Interviewer: The starting design is a 91-residue minibinder against a Knr4/Smi1-like domain-containing protein from Bacillales.

Target: MFGRGDRRYPIPKTLEKLKEINRQVSSDLGVELDDILHVYIDYDLSNQDPEFAYNGHPLDVIPFALTAIGGEHFGFLTDFGSIDDLEDAPIVFVQALPFEEYHVTLLANNIIDFLGLFLSYRDLTSLFFLDDEPDIDDNTDPSEDPHLLYVKEKLIEGLGISAKDPQKYRKDMLEKRSKEVALQTINGIGIKRISSEELGPVYSIDLDVDYRELINEVQRYFREASVENKLACIVDLQETGVMTNRTEELNEYIIKELSILGFHYESKMLELTTKNYE

Starting design: SKFKQKIKEFIDFITDEFEEVAKKVKSDEGKEIVKEYRKLLKKELDLFQDIVDEIEDDAEENDEDHVKMFRKAKKNIRRIFFKFKRKVAKL

Predicted structure:
């Protein structure tokens, strides 16, 4: 059995500290930290139970900060439960809407680094890495927004963070991730080594074949695939839109396979997002 | 072009999402907020439409400047939407 079953992750220390910082910001400025950062922060990780997950939500991501646009959030990448403490989890940006070209983007190695990157931006939604050159919005001028400056000072003081160079950090981060993954995925995140099973070839999705035949091919592939190869296949099926386009039969098969493997949280996530899209 | 079509779909999505929130607003104060933010949103969506109008229908590759303009406009949309939804929620 793999994965973490259906156990909840504890709230990481940094989110607890952000909740305290929010109380200070509210007391001092009369606004919430969320107002300054332009996101809805889920301080209690209520979205670990995926009632708000959109169709196509990545199965191994726990949201912690939502934008105002549906289907968008920052989340903790659990690497299918291989992460023990969300304080150590990579940070991703999710755009789960069907017309988006990039559904999941790796932003930082952990939440502390993520907030260090933020120090160079106006708000969290400005941390948008779609390629090798980060899309940095503008220079932070201390005289332009005293509330933002106050918040950044509270983050530095309360979390002990320092500004990160976004371009250098992204290069180093992607290089580190590439050494950690055992299999590549279409979304660029990859699958870490989970088992001692022999790795096989990654399943190559042919979107031109009949849907029934695609289901049969996936089932045949799963009979001999390692757990890592199965997870990569699931990620790629999701990224290409196969699992989001009213394909209940395939999703029911994948839900069962995840459960058999011990990925109960991810299985439940897929079950709920499949039903909600109906 | 695939990029041109994605921008058009984004414009439609944002317009629909804004109007779904706006139609639930009943108070006179809320209606003034809707009027203000509809104007701000239209200004940003006009930038998206400008990008769409500049892209040739048969373009095979994306213009780097158009991609950057689209990303910047999306950031502005996120900021406008957050402020709008936050103000409406506090009514």
């Amino acid at each position: 059995m793999f994965g973490r079953g259906d156990r909840r992750y504890p709230i990481p220390k940094t989110l607890e500290k952000l909740k305290e910082i929010n109380r200070q910001v509210s007391s001092d400025l009369g606004v919430e930290l969320d107002d300054i950062l332009h996101v809805y922060i889920d301080y209690d990780l209520s979205n670990q139970d995926p009632e708000f997950a959109y169709n196509g939500h990545p199965l191994d991501v726990i949201p912690f900060a939502l934008t105002a646009i549906g289907g968008e959030h920052f989340g903790f990448l659990t690497d299918f439960g291989s992460i023990d403490d969300l304080e150590d989890a990579p940070i991703v940006f999710v755009q789960a809407l069907p017309f988006e070209e990039y559904h999941v983007t790796l932003l930082a190695n952990n939440i502390i680094d993520f907030l260090g990157l933020f120090l160079s931006y106006r708000d969290l939604t400005s941390l948008f890495f779609l390629d090798d050159e980060p899309d940095i919005d503008d220079n932070t001028d201390p005289s332009e927004d005293p509330h933002l400056l106050y918040v950044k000072e509270k983050l530095i003081e309360g979390l002990g963070i320092s500004a990160k160079d976004p371009q250098k950090y992204r290069k180093d981060m992607l290089e580190k991730r590439s050494k950690e993954v055992a299999l590549q995925t279409i979304n660029g995140i990859g699958i870490k080594r989970i088992s001692s099973e022999e790795l096989g070839p990654v399943y190559s999705i042919d979107l031109d074949v009949d849907y029934r035949e695609l289901i049969n091919e996936v089932q045949r592939y799963f009979r001999e695939a390692s757990v890592e190869n199965k997870l990569a296949c699931i990620v790629d099926l999701q990224e290409t839109g196969v699992m989001t386009n009213r394909t209940e039969e395939l999703n029911e098969y994948i839900i069962k396979e995840l459960s058999i493997l011990g990925f109960h949280y991810e299985s439940k996530m897929l079950e709920l997002t499949t039903k909600n899209y109906e | 072009s695939k990029f041109k079509q994605k921008i058009k779909e984004f414009i439609d999505f944002i317009t629909d999402e804004f109007e779904e929130v706006a139609k639930k607003v009943k108070s006179d104060e809320g209606k003034e907020i809707v009027k203000e933010y509809r104007k701000l949103l239209k200004k940003e969506l006009d930038l998206f439409q400008d990008i769409v109008d500049e892209i040739e229908d048969d373009a095979e590759e994306n213009d780097e400047d158009h991609v950057k303009m689209f990303r910047k406009a999306k950031k502005n949309i996120r900021r406008i939407f957050f402020k709008f939804k936050r103000k409406v929620a506090k009514l």

How does it sit?

Designer: Every structure and outcome here is a model's prediction, with nothing measured at the bench. The binder's first helix lies against target loops carrying Ile69, Leu97 and Phe99. Its third helix offers lysines and arginines to a largely acidic surface, and sets Phe82 among the target's Asp34, Asp35, His38, Val39, Tyr40 and Ala68. Each round edits the best design so far, the parent.

Interviewer: What happens with R79M?

Designer: It comes out level in the prediction, so the parent stays. Arg79, on the binder's third helix, forms salt bridges with target Asp123 and Asp137 and a hydrogen bond with Ser126, but sits near the target's positive Arg122. Methionine exchanges all this for contact with target His38. The lost attraction and relieved repulsion may cancel.

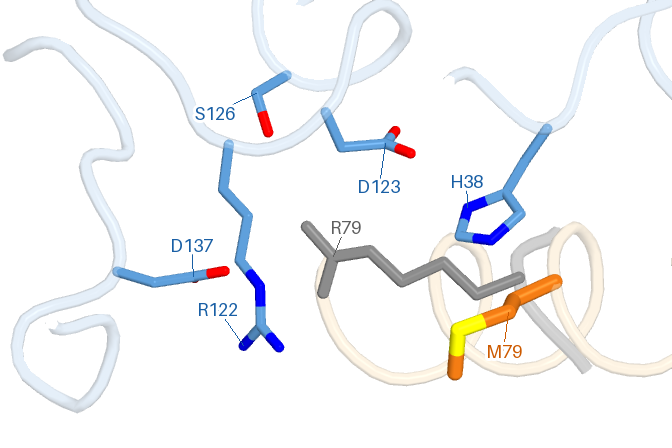
R79M, with the old side chain gray, the new one orange, and target His38, Arg122, Asp123, Ser126 and Asp137 blue. Dashes in these pictures mark polar contacts in a single prediction; the description keeps to bonds found in a majority of the models.

Interviewer: And R79K?

Designer: That is expected to be a stronger binder and becomes the parent. Lysine keeps the bridge to target Asp123 and reaches His38, without crowding Arg122. Retaining attraction while easing repulsion plausibly helps in this setting. Binder Lys74 also gains a bridge to target Glu72.

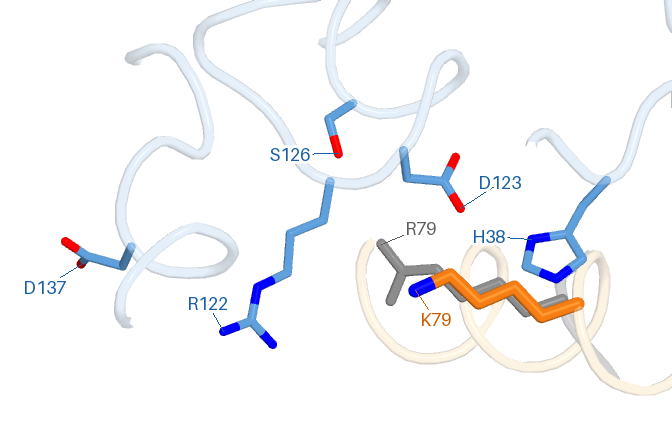
R79K beside target His38, Arg122, Asp123, Ser126 and Asp137.

Interviewer: What about F48L with R78A?

Designer: The pair outperforms the parent in silico and is carried forward. Binder position 48, on the second helix, has no lasting target contact before or after. On the third helix, Ala78 gives up arginine's bridge to target Glu72 and rests against the target's Ile69 and Phe128. Meanwhile, binder Phe3 and Ile7 meet target Phe99, as binder Glu9 and Phe13 leave it. A smaller residue may let the helices settle differently, but neither edit can be credited alone.

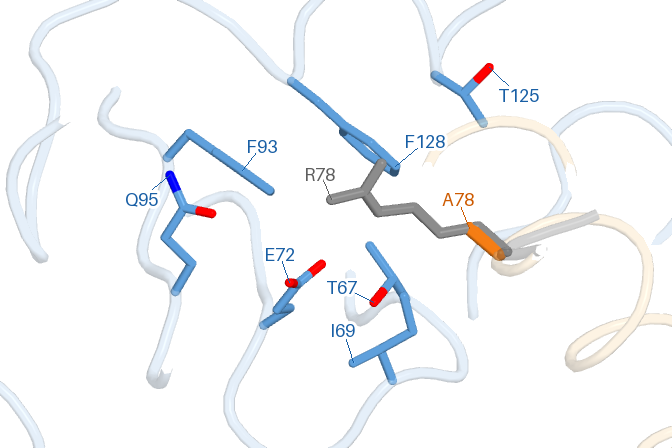
R78A among target residues including Ile69, Glu72, Thr125 and Phe128.

Interviewer: How do F13I and K79H fare?

Designer: They come out behind in the prediction and are dropped. On the binder's first helix, Phe13 covers target Ile69, Gly70 and Leu97, whereas isoleucine only grazes Leu97. Binder His79 makes hydrogen bonds to target Asp123 and Thr125 but, being mostly neutral, lacks lysine's salt bridge. Either loss could be responsible.

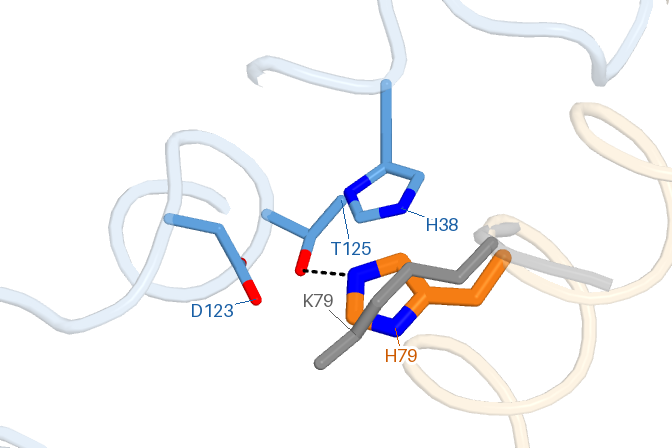
K79H with target His38, Asp123 and Thr125.

Interviewer: What does I14L do?

Designer: Predicted binding is about the same, so the binder keeps Ile14. From this first-helix position both side chains touch target Ile69, which seems to accept either hydrophobic shape.

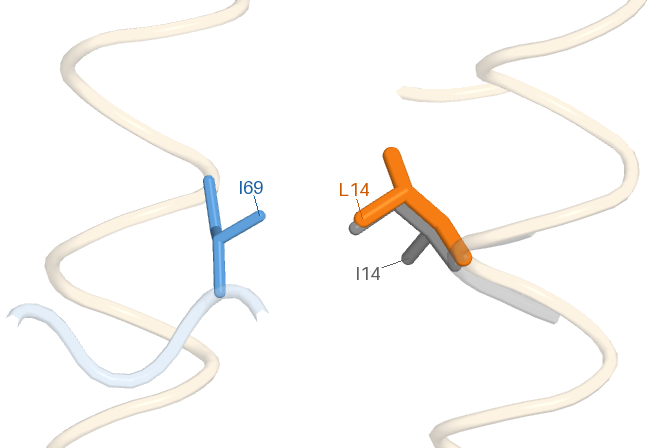
I14L next to target Ile69.

Interviewer: And K83I, on the third helix?

Designer: It underperforms in silico, and lysine stays. Both residues lie against target His38, so the local contacts don't explain the result. Farther off, binder Arg71 loses its bridge to target Asp131, which may contribute.

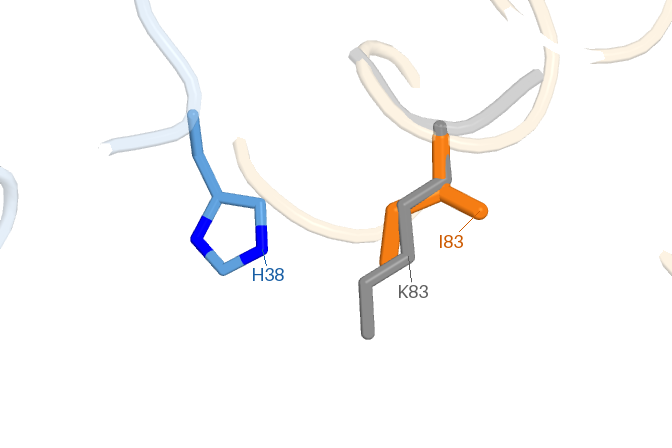
K83I next to target His38.

Interviewer: The next round combines K75E and F82V.

Designer: That variant is expected to be a far weaker binder and is set aside. Binder Lys75 pairs with target Asp135, and glutamate puts a like charge there instead. Valine at 82 keeps target His38 and Ala68 but loses the ring's reach to Asp34, Asp35, Val39 and Tyr40. Both repulsion and lost coverage are plausible causes.

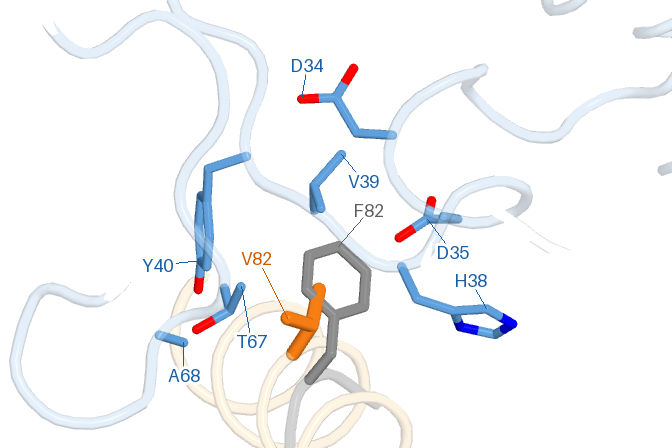
F82V amid target residues including Asp35, His38, Tyr40 and Ala68.

Interviewer: What if F82V comes with R71E?

Designer: It falls far behind in the prediction, and the parent stands. In the parent, Arg71 bridges to target Glu101 and Asp131, so a glutamate there would probably be repelled, while valine again removes the broad ring. The variant cannot be placed reliably on the target, so its contacts are unknown.

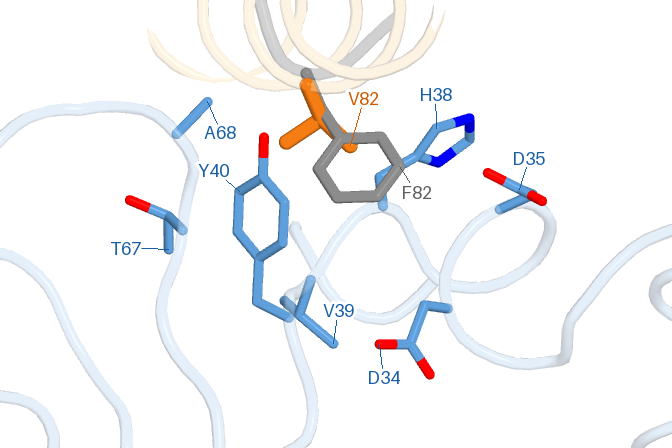
F82V, with the variant laid onto the parent's pose, near target Asp35, His38, Tyr40 and Ala68.

Interviewer: How about F70A with K79R?

Designer: This pair comes out ahead in the prediction and becomes the parent. Binder Ala70, on the third helix, still touches target Phe99, and now binder Leu48 and Lys74 reach it too, suggesting that removing the ring makes room. The restored Arg79 bridges to target Asp123 and Asp138 and hydrogen-bonds to Ser126, though it is again near Arg122. Lysine did better earlier, so either the alanine drives the gain or the altered surroundings now suit arginine. This round cannot separate them.

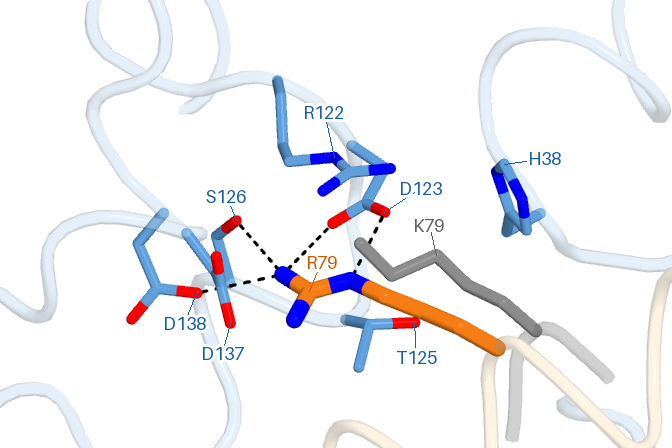
K79R with target residues including Arg122, Asp123, Ser126 and Asp138.

Interviewer: What comes of E17L and F82N?

Designer: Together they underperform in silico, and neither is kept. Binder position 17, on the first helix, only skims the target loop around Ala68 with either residue. Asparagine at 82 hydrogen-bonds to target His38 but abandons the rest of phenylalanine's patch. That looks the likelier cost, although it isn't isolated.

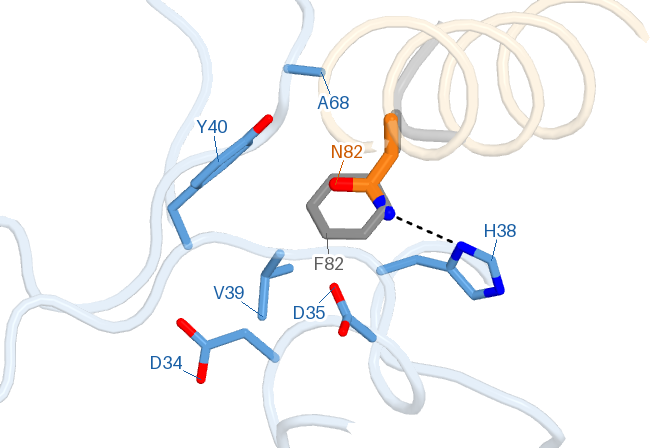
F82N among target Asp34, Asp35, His38, Val39, Tyr40 and Ala68.

Interviewer: And F13L alone?

Designer: It roughly ties in the prediction, leaving the parent in place. Leucine holds on to target Leu97 and lets go of Gly70, so an aromatic ring appears unnecessary here, perhaps provided that the side chain still reaches Leu97.

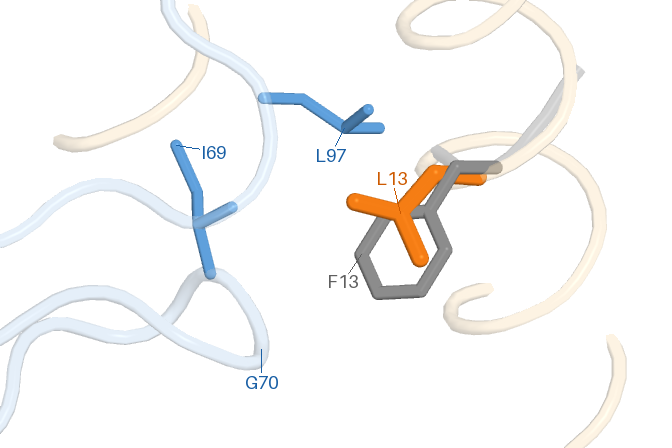
F13L beside target Ile69, Gly70 and Leu97.

Interviewer: What about I7Q with A70D?

Designer: The result is expected to be a weaker binder and is discarded. Binder Ile7 and Ala70 meet target Phe99 from the first and third helices, and neither polar replacement keeps a stable target contact. Binder Leu48 loses that ring too. Phe99 apparently prefers nonpolar neighbours, though each edit's share is unknown.

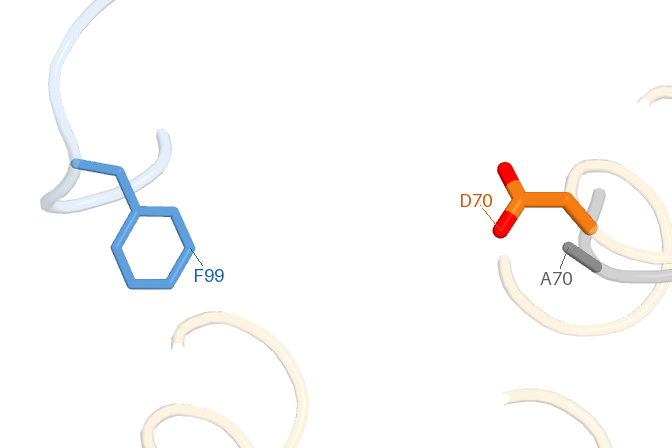
A70D near target Phe99.

Interviewer: How do K68M and K74R compare with the parent?

Designer: They perform about equally in silico and aren't adopted. Binder Lys68 only brushes target Glu133, so methionine has little to lose. Arginine at 74 reproduces lysine's contacts on the target: the Glu72 salt bridge, hydrogen bonds to Gln95 and the Leu97 backbone, and packing against Phe99 and Phe129. Both offer a long stem with a positive tip.

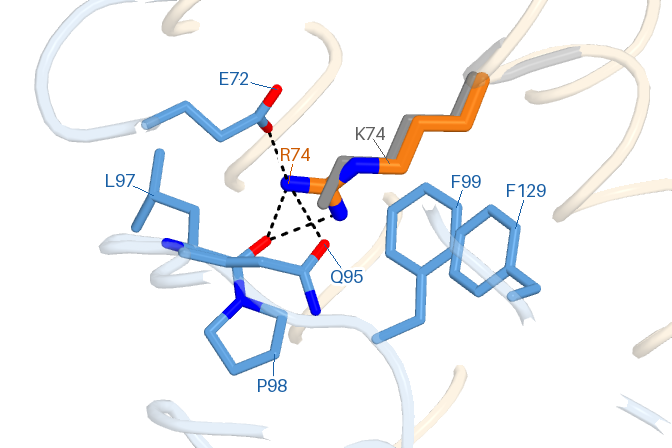
K74R with target Glu72, Gln95, Leu97, Phe99 and Phe129.

Interviewer: And V67N?

Designer: The prediction hardly moves, so valine remains. Binder Val67, on the third helix, leans on target Glu100, while asparagine scarcely reaches it. That contact seems to matter little.

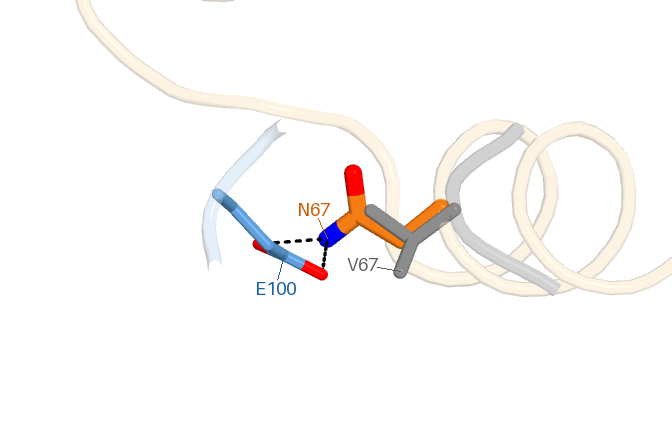
V67N beside target Glu100.

Interviewer: What happens with N62D and K74Y?

Designer: The variant is expected to bind about as well as the parent, which stays. In a binder loop, Asp62 loses asparagine's hydrogen bond to target Glu100. Tyrosine at 74 gives up the salt bridge but hydrogen-bonds to target Glu72 and Gln95, and adds contact with Ile69 and Phe128. A ring with a polar tip may compensate for the charge.

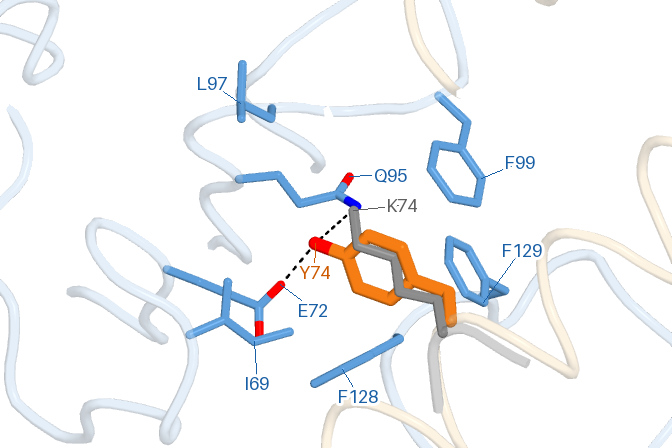
K74Y among target residues including Ile69, Glu72, Gln95, Phe99 and Phe128.

Interviewer: And K74M with R79T?

Designer: They underperform by a wide margin in silico and are dropped. Methionine retains target Phe99 and Phe129 but loses the polar links to Glu72, Gln95 and Leu97. Threonine touches target His38 in place of bridging to Asp123 and Asp138, and binder Lys75 loses its salt bridges too. Since an uncharged residue at 79 was tolerated earlier, the missing polar tip at 74 is a reasonable suspect, but threonine could also contribute.

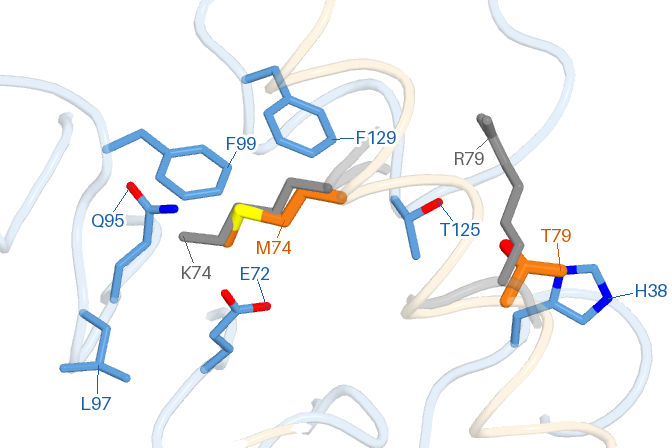
K74M and R79T with target residues including His38, Glu72, Gln95, Phe99 and Thr125.

Interviewer: What does R86S do?

Designer: It comes out even in the prediction, and arginine stays. Binder Arg86, late in the third helix, bridges to target Glu32 and Asp35 and lies against Tyr40, while serine makes only glancing contact. Those bridges may be worth little because water competes for them.

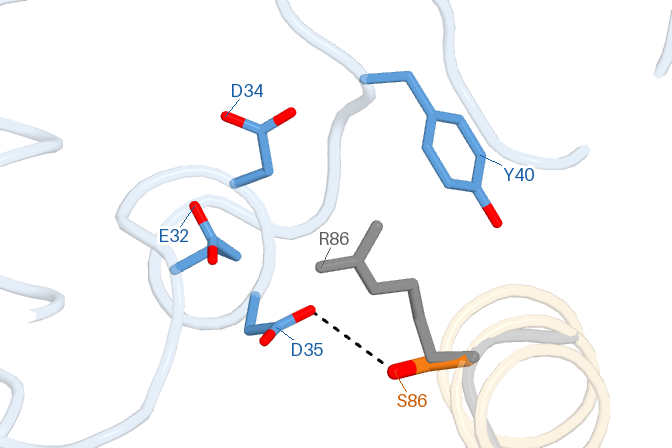
R86S near target Glu32, Asp34, Asp35 and Tyr40.

Interviewer: Which design ranks highest overall?

Designer: The one carrying F48L, F70A and R78A, with position 79 back at its original arginine. It is expected to be a far stronger binder than the start, and its interface is predicted with confidence.

Final design: SKFKQKIKEFIDFITDEFEEVAKKVKSDEGKEIVKEYRKLLKKELDLLQDIVDEIEDDAEENDEDHVKMARKAKKNIARIFFKFKRKVAKL

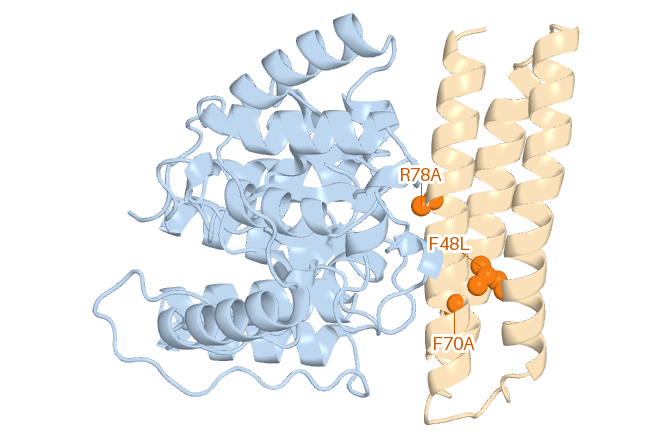
The final complex, with the target pale blue, the binder pale orange and the side chains that differ from the start as orange spheres.

Interviewer: So what does this target want from a binder?

Designer: The predictions favor a nonpolar cradle for target Phe99, built from binder Phe3, Ile7, Phe10, Leu48 and Ala70. They favor small residues at binder positions 70 and 78, although each arrived with another edit. Phenylalanine or leucine suits 13, against target Leu97, and isoleucine or leucine suits 14, against target Ile69. They also favor a broad ring at binder position 82, since every variant without it falls behind, always with a second edit present.

Among the binder's polar positions, 74 does best with a long side chain whose tip can bond to target Glu72 and Gln95. Positive residues at 71 and 75 complement the target's acidic loops, and lysine or arginine suits 79, possibly depending on its neighbours. Positions 67 and 86 look more forgiving.

The predictions argue against acids at binder positions 71 and 75, polar replacements at 7 and 70, shrinking 82, isoleucine at 83, and replacing 74 and 79 together with residues that lose their polar contacts.